# Side-chain replacements in a nanobody against a bAvd-like protein

The starting design was a 120-residue nanobody (VHH) set against the helices of a bAvd-like domain-containing protein from Halomonadaceae. All structures and changes in binding described here were computed, not measured in the laboratory. Residues are numbered sequentially along each chain, without an antibody numbering scheme.

Target sequence: MKEAPKRVQPLAIVERYDQAVAYLYPIIQNIPRRHGRYRDKLLDALFAVPGLIYTAAKSNQVSRIYHADAALAELRWLLRFAAAPAQKLITTHQHETASIHLAEVGKMVGAWINAKR

Starting nanobody: QVQLQESGGGLVQPGGSLRLSCAASGSDSSPYIMGWYRQDPGKGRELVALIIGWGILNYAGSVKGRFTISRDNAKNTVYLEMSSLKPEDTAVYYCNAGDFSRGKRFLQFWGQGTQVTVSS

This is the structural model for those sequences.
């Protein structure tokens, strides 16, 4: 009975992503200074996603949507590595919660790609 | 380069109220993320409240219901309305702003801090 979206709205994807940022930003800020290069890479990856979504929306090219999807995958990999037992830069719970946020964003990006095929 | 200036700290009795302000200068637009952290001596900075993008809010559990963050984009200023203040809210409060730039690099900035003291 639920109506299927007639079109994907990139602003809605960014608004959903803002919730992931709200969760992740203070967590990443707490990564110790001795891991500062890794913290900075996480911050760069976190903030790269909205710009790529807006770029994809302005270009109207599906290849640009794939770039945003790839950036999301990189962020998810970096977070998984940060949570790994050898690093423990973030907790398992924090990684699980972040993964829920990012999976929801990933579903929206996937729907956007499908709409452009 | 963005510069952040906090104001509004001070000494207040338990149960009292304060309003912190943080003005951002040196930017053409409001930063994507702005917020407040606080720090006890000898400890790391802890999140108090964030405002992100179009108004997504995140509060520390210890301040939910007592503190309200808001933003005036015309003035590039973020506010923290603090009420029902407790002695455990005593800290230096730091403003933080973060934004992505045209170079796709994350940029973040910190203020110098403002002292809030809650004591009887």
């Amino acid at each position: 009975m639920k109506e299927a979206p007639k079109r994907v709205q990139p602003l809605a994807i960014v608004e959903r992503y803002d919730q992931a940022v709200a969760y992740l930003y203070p967590i990443i800020q707490n990564i110790p200074r001795r891991h500062g290069r890794y913290r900075d890479k996480l911050l760069d990856a976190l903030f790269a996603v909205p710009g790529l979504i807006y770029t994809a929306a302005k270009s109207n090219q599906v290849s640009r949507i794939y770039h945003a999807d790839a950036a999301l995958a990189e962020l998810r990999w970096l977070l998984r590595f940060a949570a790994a037992p050898a690093q423990k830069l973030i907790t398992t719970h924090q990684h699980e919660t972040a993964s829920i946020h990012l999976a929801e964003v990933g579903k929206m990006v996937g729907a956007w790609i499908n709409a452009k095929r | 380069q963005v510069q952040l200036q906090e104001s509004g700290g001070g000494l207040v009795q338990p149960g009292g109220s304060l309003r912190l302000s943080c003005a951002a200068s040196g930017s053409d637009s409001s930063p994507y993320i702005m917020g407040w952290y606080r720090q006890d001596p000898g400890k790391g900075r802890e999140l108090v409240a964030l405002i992100i993008g179009w108004g997504i809010l995140n509060y520390a559990g210890s301040v939910k219901g007592r503190f309200t963050i808001s933003r005036d984009n015309a003035k590039n200023t973020v506010y923290l309305e603090m009420s029902s203040l407790k002695p455990e809210d005593t800290a230096v409060y730091y403003c933080n702003a973060g934004d992505f730039s045209r170079g796709k690099r994350f940029l973040q900035f910190w203020g110098q801090g403002t002292q809030v003291t809650v004591s009887s």

All three binding loops met the target. CDR1 lay against its Asp18, Tyr25 and Phe47, CDR2 followed the stretch from Leu11 to Pro26, and CDR3 reached Tyr25, Gln29, Leu43, Asp44 and Phe47. The nanobody's framework residue Leu47 rested on the target's Pro26. Each variant carried one replacement in the nanobody and was compared with the parent, the best design up to that point.

## CDR2 and the contacts at the target's Tyr25

N96S shortened a CDR3 asparagine that packed against the target's Tyr25 and hydrogen-bonded to it. The variant was predicted to bind worse, and its position on the target was uncertain. Serine can form hydrogen bonds but may have been too short to make this one.

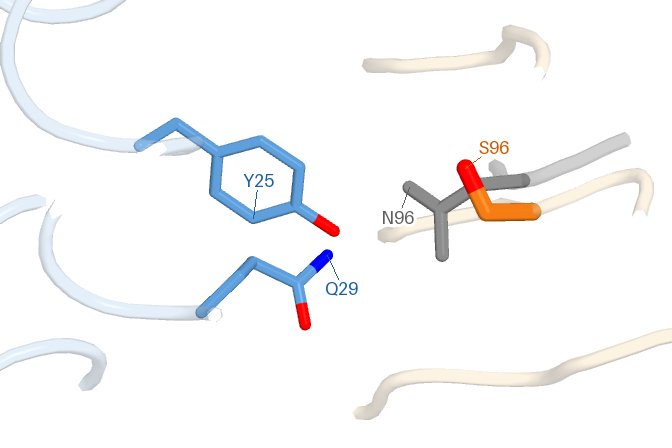
N96S beside the target's Tyr25 and Gln29, with the old side chain gray, the new one orange and target residues blue. The close-ups each come from a single predicted structure, whose polar contacts are dashed; the text counts only contacts that most of the models share.

I52G removed a CDR2 side chain that lay against the target's Asp18, Val21 and Ala22. Predicted binding was about the same, and the parent was kept. Gly52 made no lasting contact, and the nanobody's Tyr32 and Trp54 lost Asp18 and Glu15, respectively. Its Tyr37, Asn96 and Gln108 gained contacts with the target's Gln29, which may have compensated.

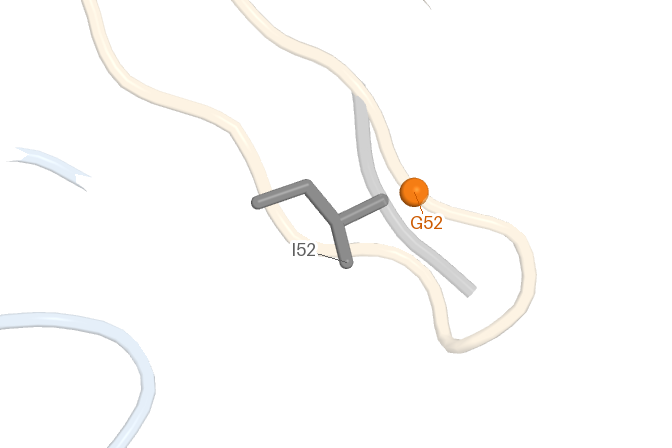
I52G, with the old binder laid onto the new pose and no target residue close enough to draw.

In CDR1, I33G took away the isoleucine that touched the target's Tyr25 and Phe47. This variant was predicted to bind worse. It had no reliable pose, plausibly because glycine left a gap beside the two aromatic rings.

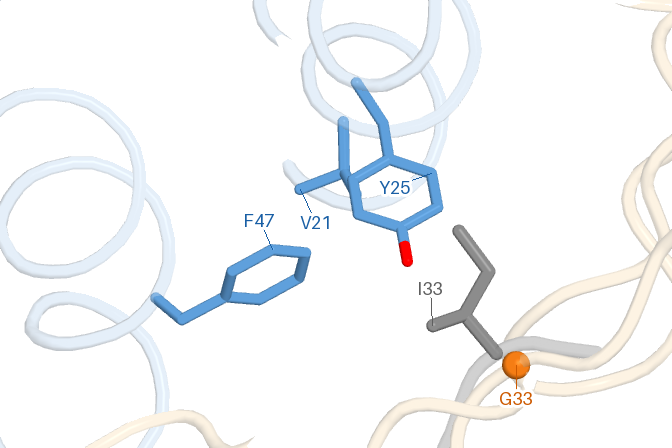
I33G with the target's Val21, Tyr25 and Phe47.

W54A reduced to a methyl group the CDR2 tryptophan that rested on the target's Leu11 and Glu15. Predicted to bind better, the variant became the parent. Ala54 only grazed the target's Asp18. The nanobody's Tyr37 gained packing on Pro26, while its Phe106 lost contact with Leu43 and a backbone hydrogen bond to Asp44. These contacts do not readily explain the gain, although the bulky ring may have hindered the seating of the loops.

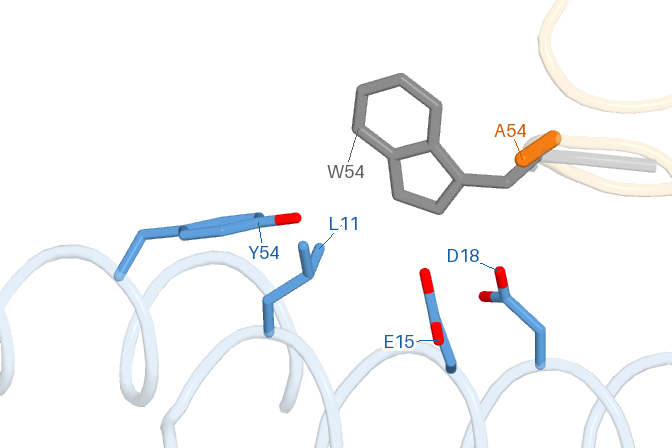
W54A with the target's Leu11, Glu15, Asp18 and Tyr54.

I52E introduced a negative charge where isoleucine now packed on the target's Val21 and Ala22. The variant was predicted to bind far worse and could not be placed with confidence. A carboxylate probably suited neither this nonpolar patch nor the target's nearby Asp18.

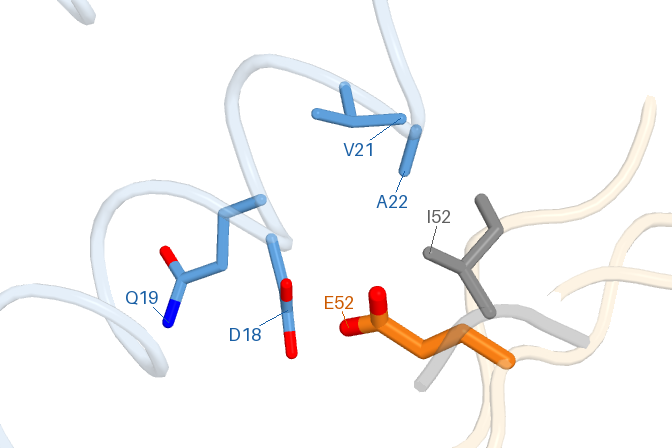
I52E laid onto the earlier design's pose, with the target's Asp18, Gln19, Val21 and Ala22.

## CDR1 and CDR3 at the target's Asp18, Tyr25 and Phe47

The nanobody's Tyr32 hydrogen-bonded to the target's Asp18 and packed against both Asp18 and Phe47. With Y32V, it was predicted to bind worse. Val32 held no steady contact, and although the nanobody's Arg105 gained a salt bridge to Asp44, its Ile56 lost Gln19. Valine presumably lacked both the reach and the polar group to do the tyrosine's work.

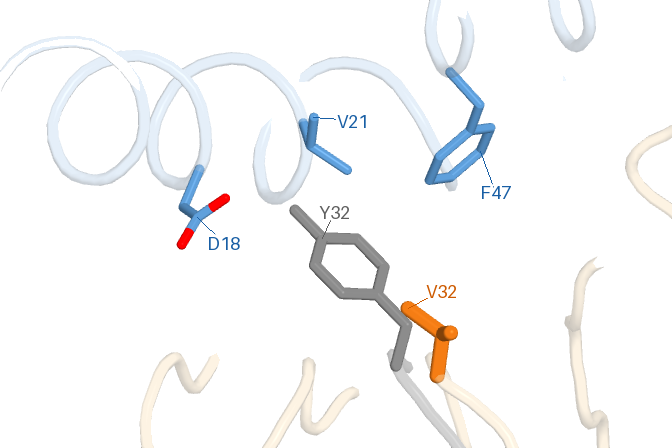
Y32V with the target's Asp18, Val21 and Phe47.

N96G deleted the side chain that hydrogen-bonded to and lay against the target's Tyr25. Predicted binding was far worse, with no dependable pose. As with serine, losing the amide was a likely cause, and glycine may also have loosened the base of CDR3.

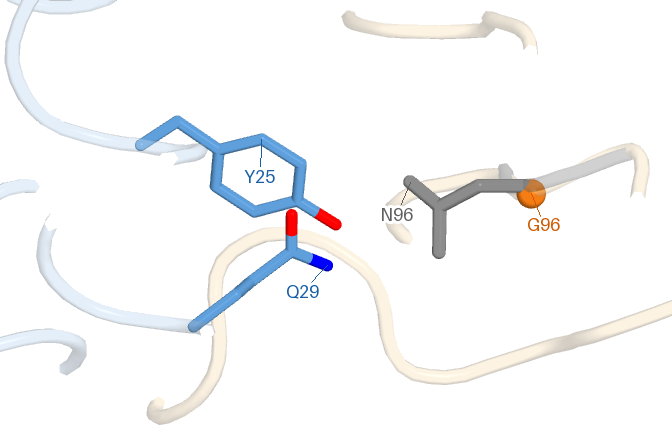
N96G laid onto the earlier design's pose, with the target's Tyr25 and Gln29.

Y32F removed only the hydroxyl from the tyrosine that contacted the target's Asp18 and Phe47. The variant was predicted to bind far worse, and no well-defined complex emerged. This pointed to the hydrogen bond with Asp18, which neither phenylalanine nor valine could supply. The contacts do not explain why phenylalanine fared the worse of the two.

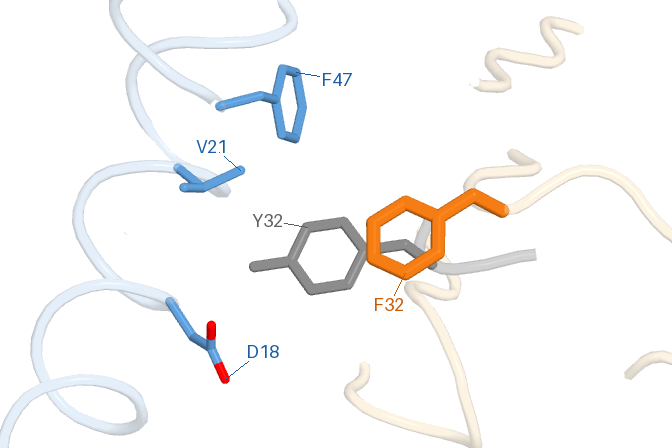
Y32F with the target's Asp18, Val21 and Phe47.

In CDR3, F100M exchanged a ring that packed on the target's Phe47 for a flexible nonpolar chain. The result was predicted to bind better, so the replacement joined W54A in the parent. Met100 touched both Phe47 and Ala48. The nanobody's Phe106 recovered its contact with Leu43 and its backbone hydrogen bond to Asp44, while Tyr37 left Pro26. Methionine may have followed the helix surface more closely than a rigid ring could.

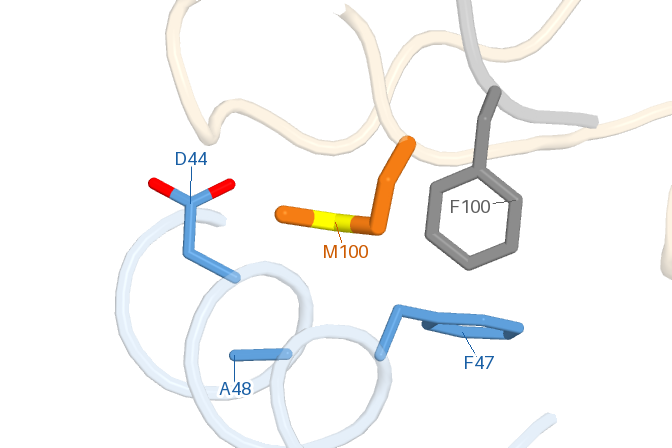
F100M with the target's Asp44, Phe47 and Ala48.

N96V put a branched hydrocarbon in place of the amide bonded to the target's Tyr25. Far worse binding was predicted, and the pose was again unresolved. Because valine kept some bulk but could not form the hydrogen bond, the position appeared to need a polar group of the right length.

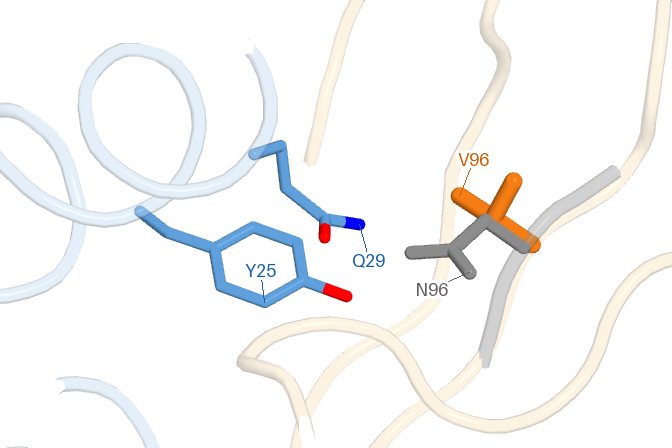
N96V laid onto the earlier design's pose, with the target's Tyr25 and Gln29.

## Along the target's helix from Asp18 to Gln29

Q108E turned the CDR3 amide that hydrogen-bonded to the target's Tyr25 and Gln29 into a carboxylate. The variant was predicted to bind about as well as the parent and was not carried forward. Glu108 kept both bonds and added a salt bridge to the target's Arg39, while the nanobody's Tyr37 bonded to Gln29. The cost of stripping water from the new charge may have offset these additions.

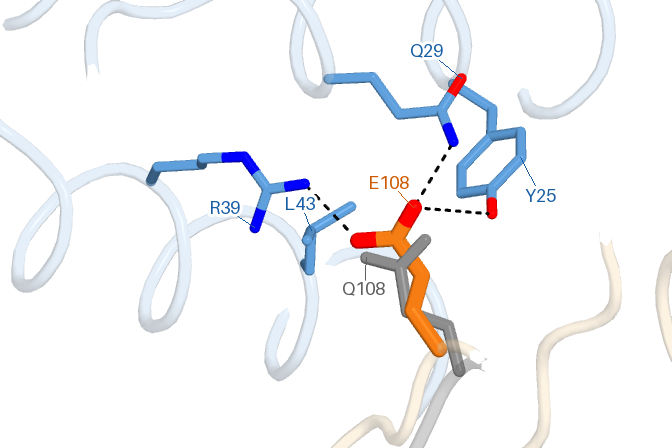
Q108E with the target's Tyr25, Gln29, Arg39 and Leu43.

I33R placed a long, positively charged side chain where isoleucine met the target's Tyr25 and Phe47. The variant was predicted to bind far worse and had no trustworthy placement. Arginine can stack on aromatic rings, but here it was probably too large and too polar for the space.

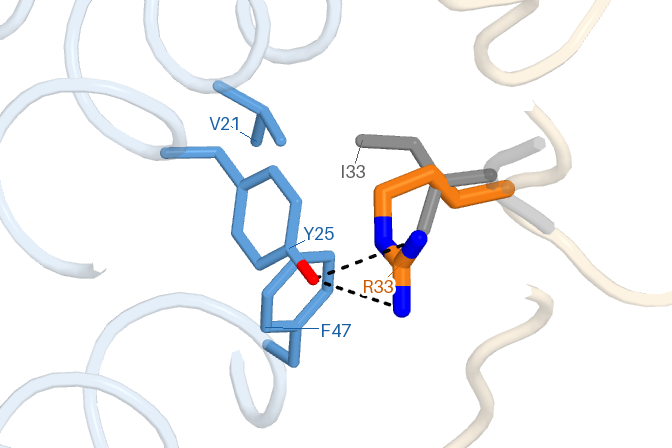
I33R with the target's Val21, Tyr25 and Phe47.

The CDR2 residue Asn58 hydrogen-bonded to the backbone of the target's Ala22. N58I gave a nanobody predicted to bind worse. Ile58 merely packed on Ala22, the nanobody's Leu50 lost Pro26, and its Met100 gained Asp44. Nonpolar contact seemed a poor substitute for the backbone hydrogen bond.

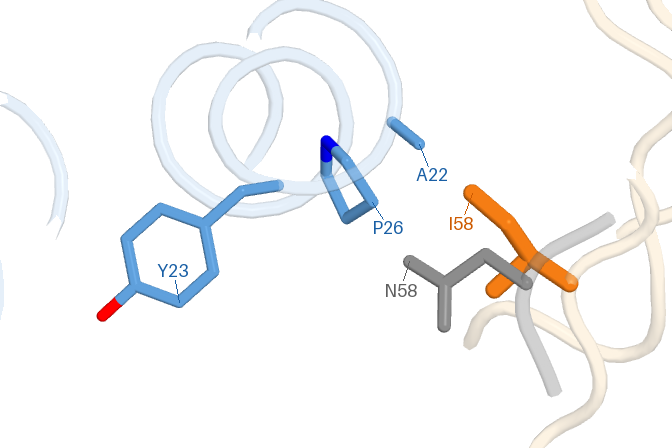
N58I with the target's Ala22, Tyr23 and Pro26.

I52V trimmed one carbon from the side chain lying on the target's Asp18, Val21 and Ala22. This variant was predicted to bind better and became the parent, retaining W54A and F100M. Val52 touched the same residues, so the contacts alone do not account for the gain. Since glycine had been tolerated and glutamate had not, the site may have needed little bulk, with valine supplying nonpolar contact without crowding.

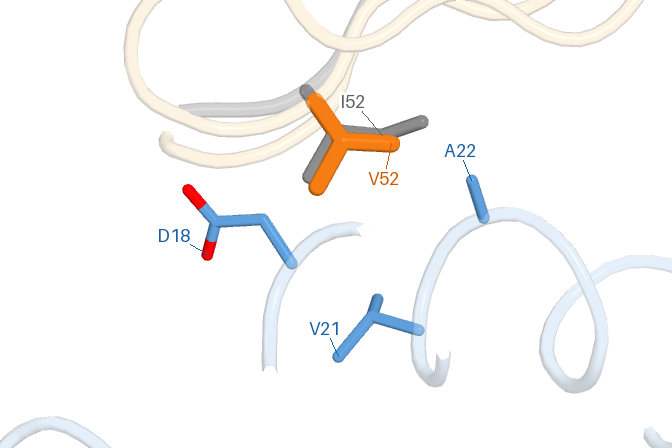
I52V with the target's Asp18, Val21 and Ala22.

L50K added a positive charge to CDR2 where leucine packed against the target's Tyr25 and Pro26. The prediction was for far worse binding, with no credible pose. Lysine would probably have buried its charge against these rings without an acidic partner.

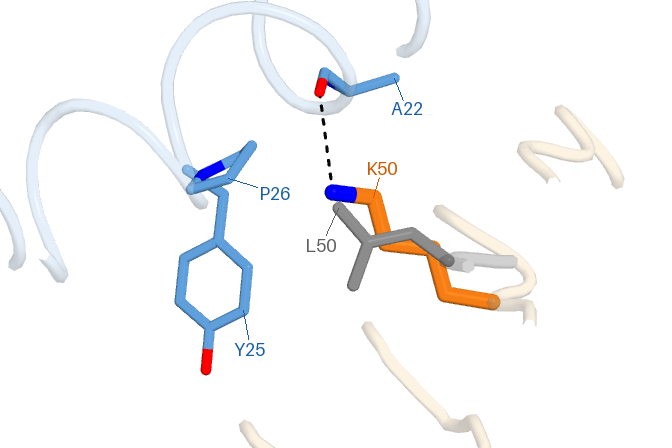
L50K with the target's Ala22, Tyr25 and Pro26.

## The target's Asp44 and Phe47

R105K changed the basic group of a CDR3 residue that formed a salt bridge with the target's Asp44. Predicted binding was essentially unchanged, and arginine was retained. Lys105 made only marginal contact with Asp44, suggesting that a close salt bridge mattered little while the positive charge remained.

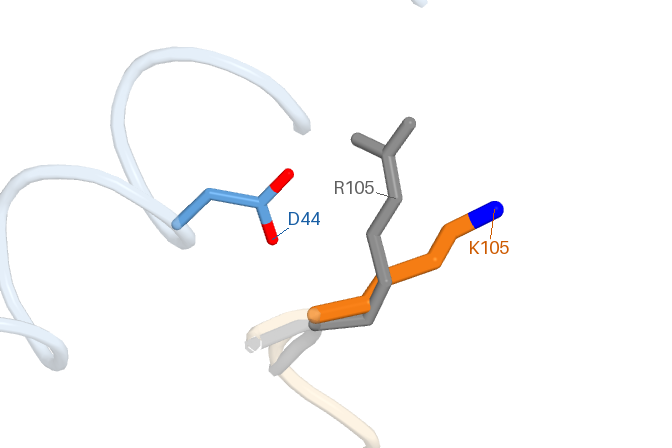
R105K with the target's Asp44.

K104L removed the charge from the neighbouring lysine, which scarcely reached the target's Asp44. The variant was predicted to bind no better or worse and was set aside. Leu104 was equally remote, as might be expected for a position at the edge of the interface.

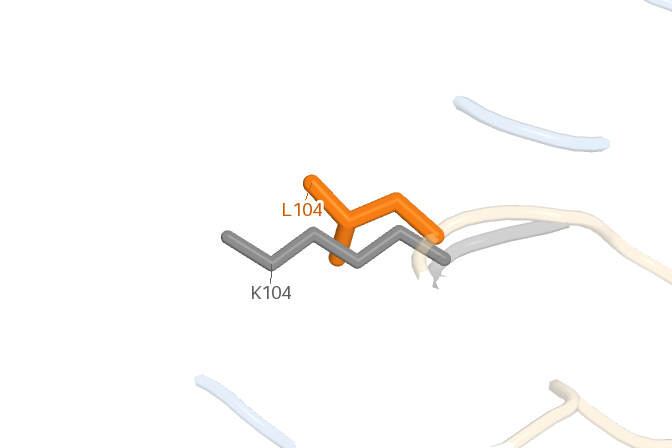
K104L, with no target residue near enough to be drawn.

F106L replaced the CDR3 ring that packed on the target's Tyr25, Leu43 and Phe47, at a position whose backbone hydrogen-bonded to Asp44. The nanobody was then predicted to bind worse. Leu106 kept Leu43 and Phe47 but lost Tyr25 and the backbone bond. New contacts formed between the nanobody's Ile33, Tyr37 and Leu50 and the target's Val21, Gln29 and Ala22, respectively. They apparently could not make up for a side chain too small to span both helices.

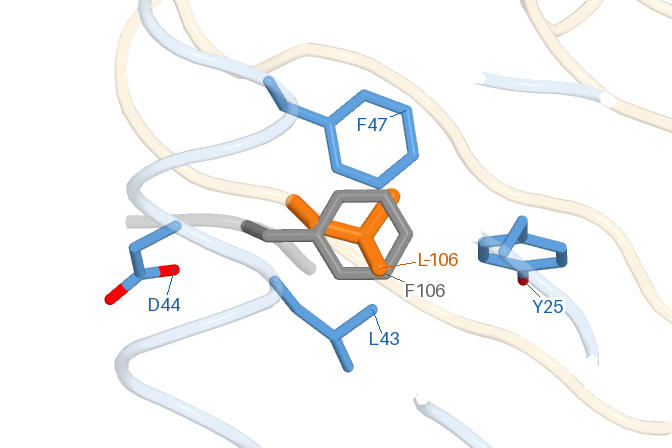
F106L with the target's Tyr25, Leu43, Asp44 and Phe47.

I33V shortened the CDR1 side chain that packed against the target's Tyr25 and Phe47. The variant was predicted to bind better, and the replacement was kept. Val33 still touched both rings. The nanobody's Tyr37 now packed on and hydrogen-bonded to the target's Gln29, and its Leu50 traded Pro26 for Ala22. Valine may have allowed closer seating while preserving the nonpolar packing that glycine lacked and arginine disrupted.

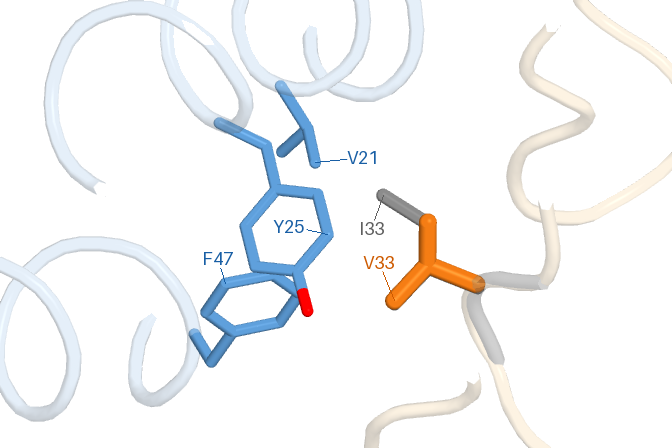
I33V with the target's Val21, Tyr25 and Phe47.

## The interface as a whole

The best design combined I33V, I52V, W54A and F100M. It was predicted to bind far better than the starting nanobody, with a confidently modelled interface.

Final nanobody: QVQLQESGGGLVQPGGSLRLSCAASGSDSSPYVMGWYRQDPGKGRELVALIVGAGILNYAGSVKGRFTISRDNAKNTVYLEMSSLKPEDTAVYYCNAGDMSRGKRFLQFWGQGTQVTVSS

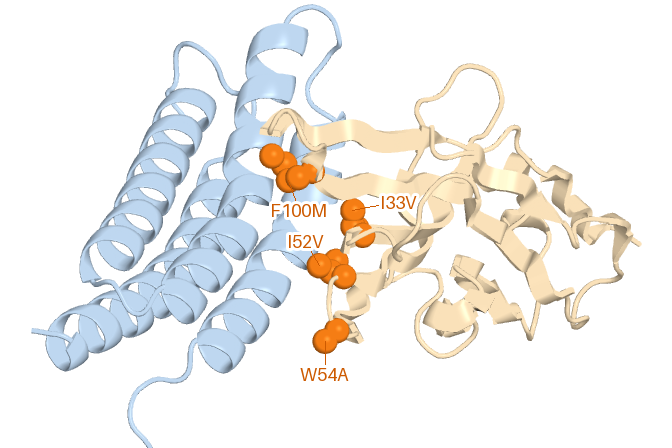
The final complex, with the target pale blue, the binder pale orange and side chains that differ from the start as orange spheres.

The predictions favored a nonpolar core around the target's Val21, Ala22, Tyr25 and Phe47. On the nanobody, this meant compact valines at positions 33 and 52, leucine at 50, a flexible methionine at 100 and phenylalanine at 106 to span the helices. At position 54, alanine was preferred to tryptophan.

They also favored specific hydrogen bonds, from the nanobody's Tyr32 to the target's Asp18, from Asn96 to Tyr25, and from Asn58 to the backbone of Ala22. The nanobody's positions 104, 105 and 108 tolerated the replacements tried, and an added salt bridge brought no predicted benefit. The changes to avoid were charges at positions 33, 50 and 52, glycine at 33, a smaller side chain at 106, and loss of the hydroxyl at 32 or the amides at 58 and 96.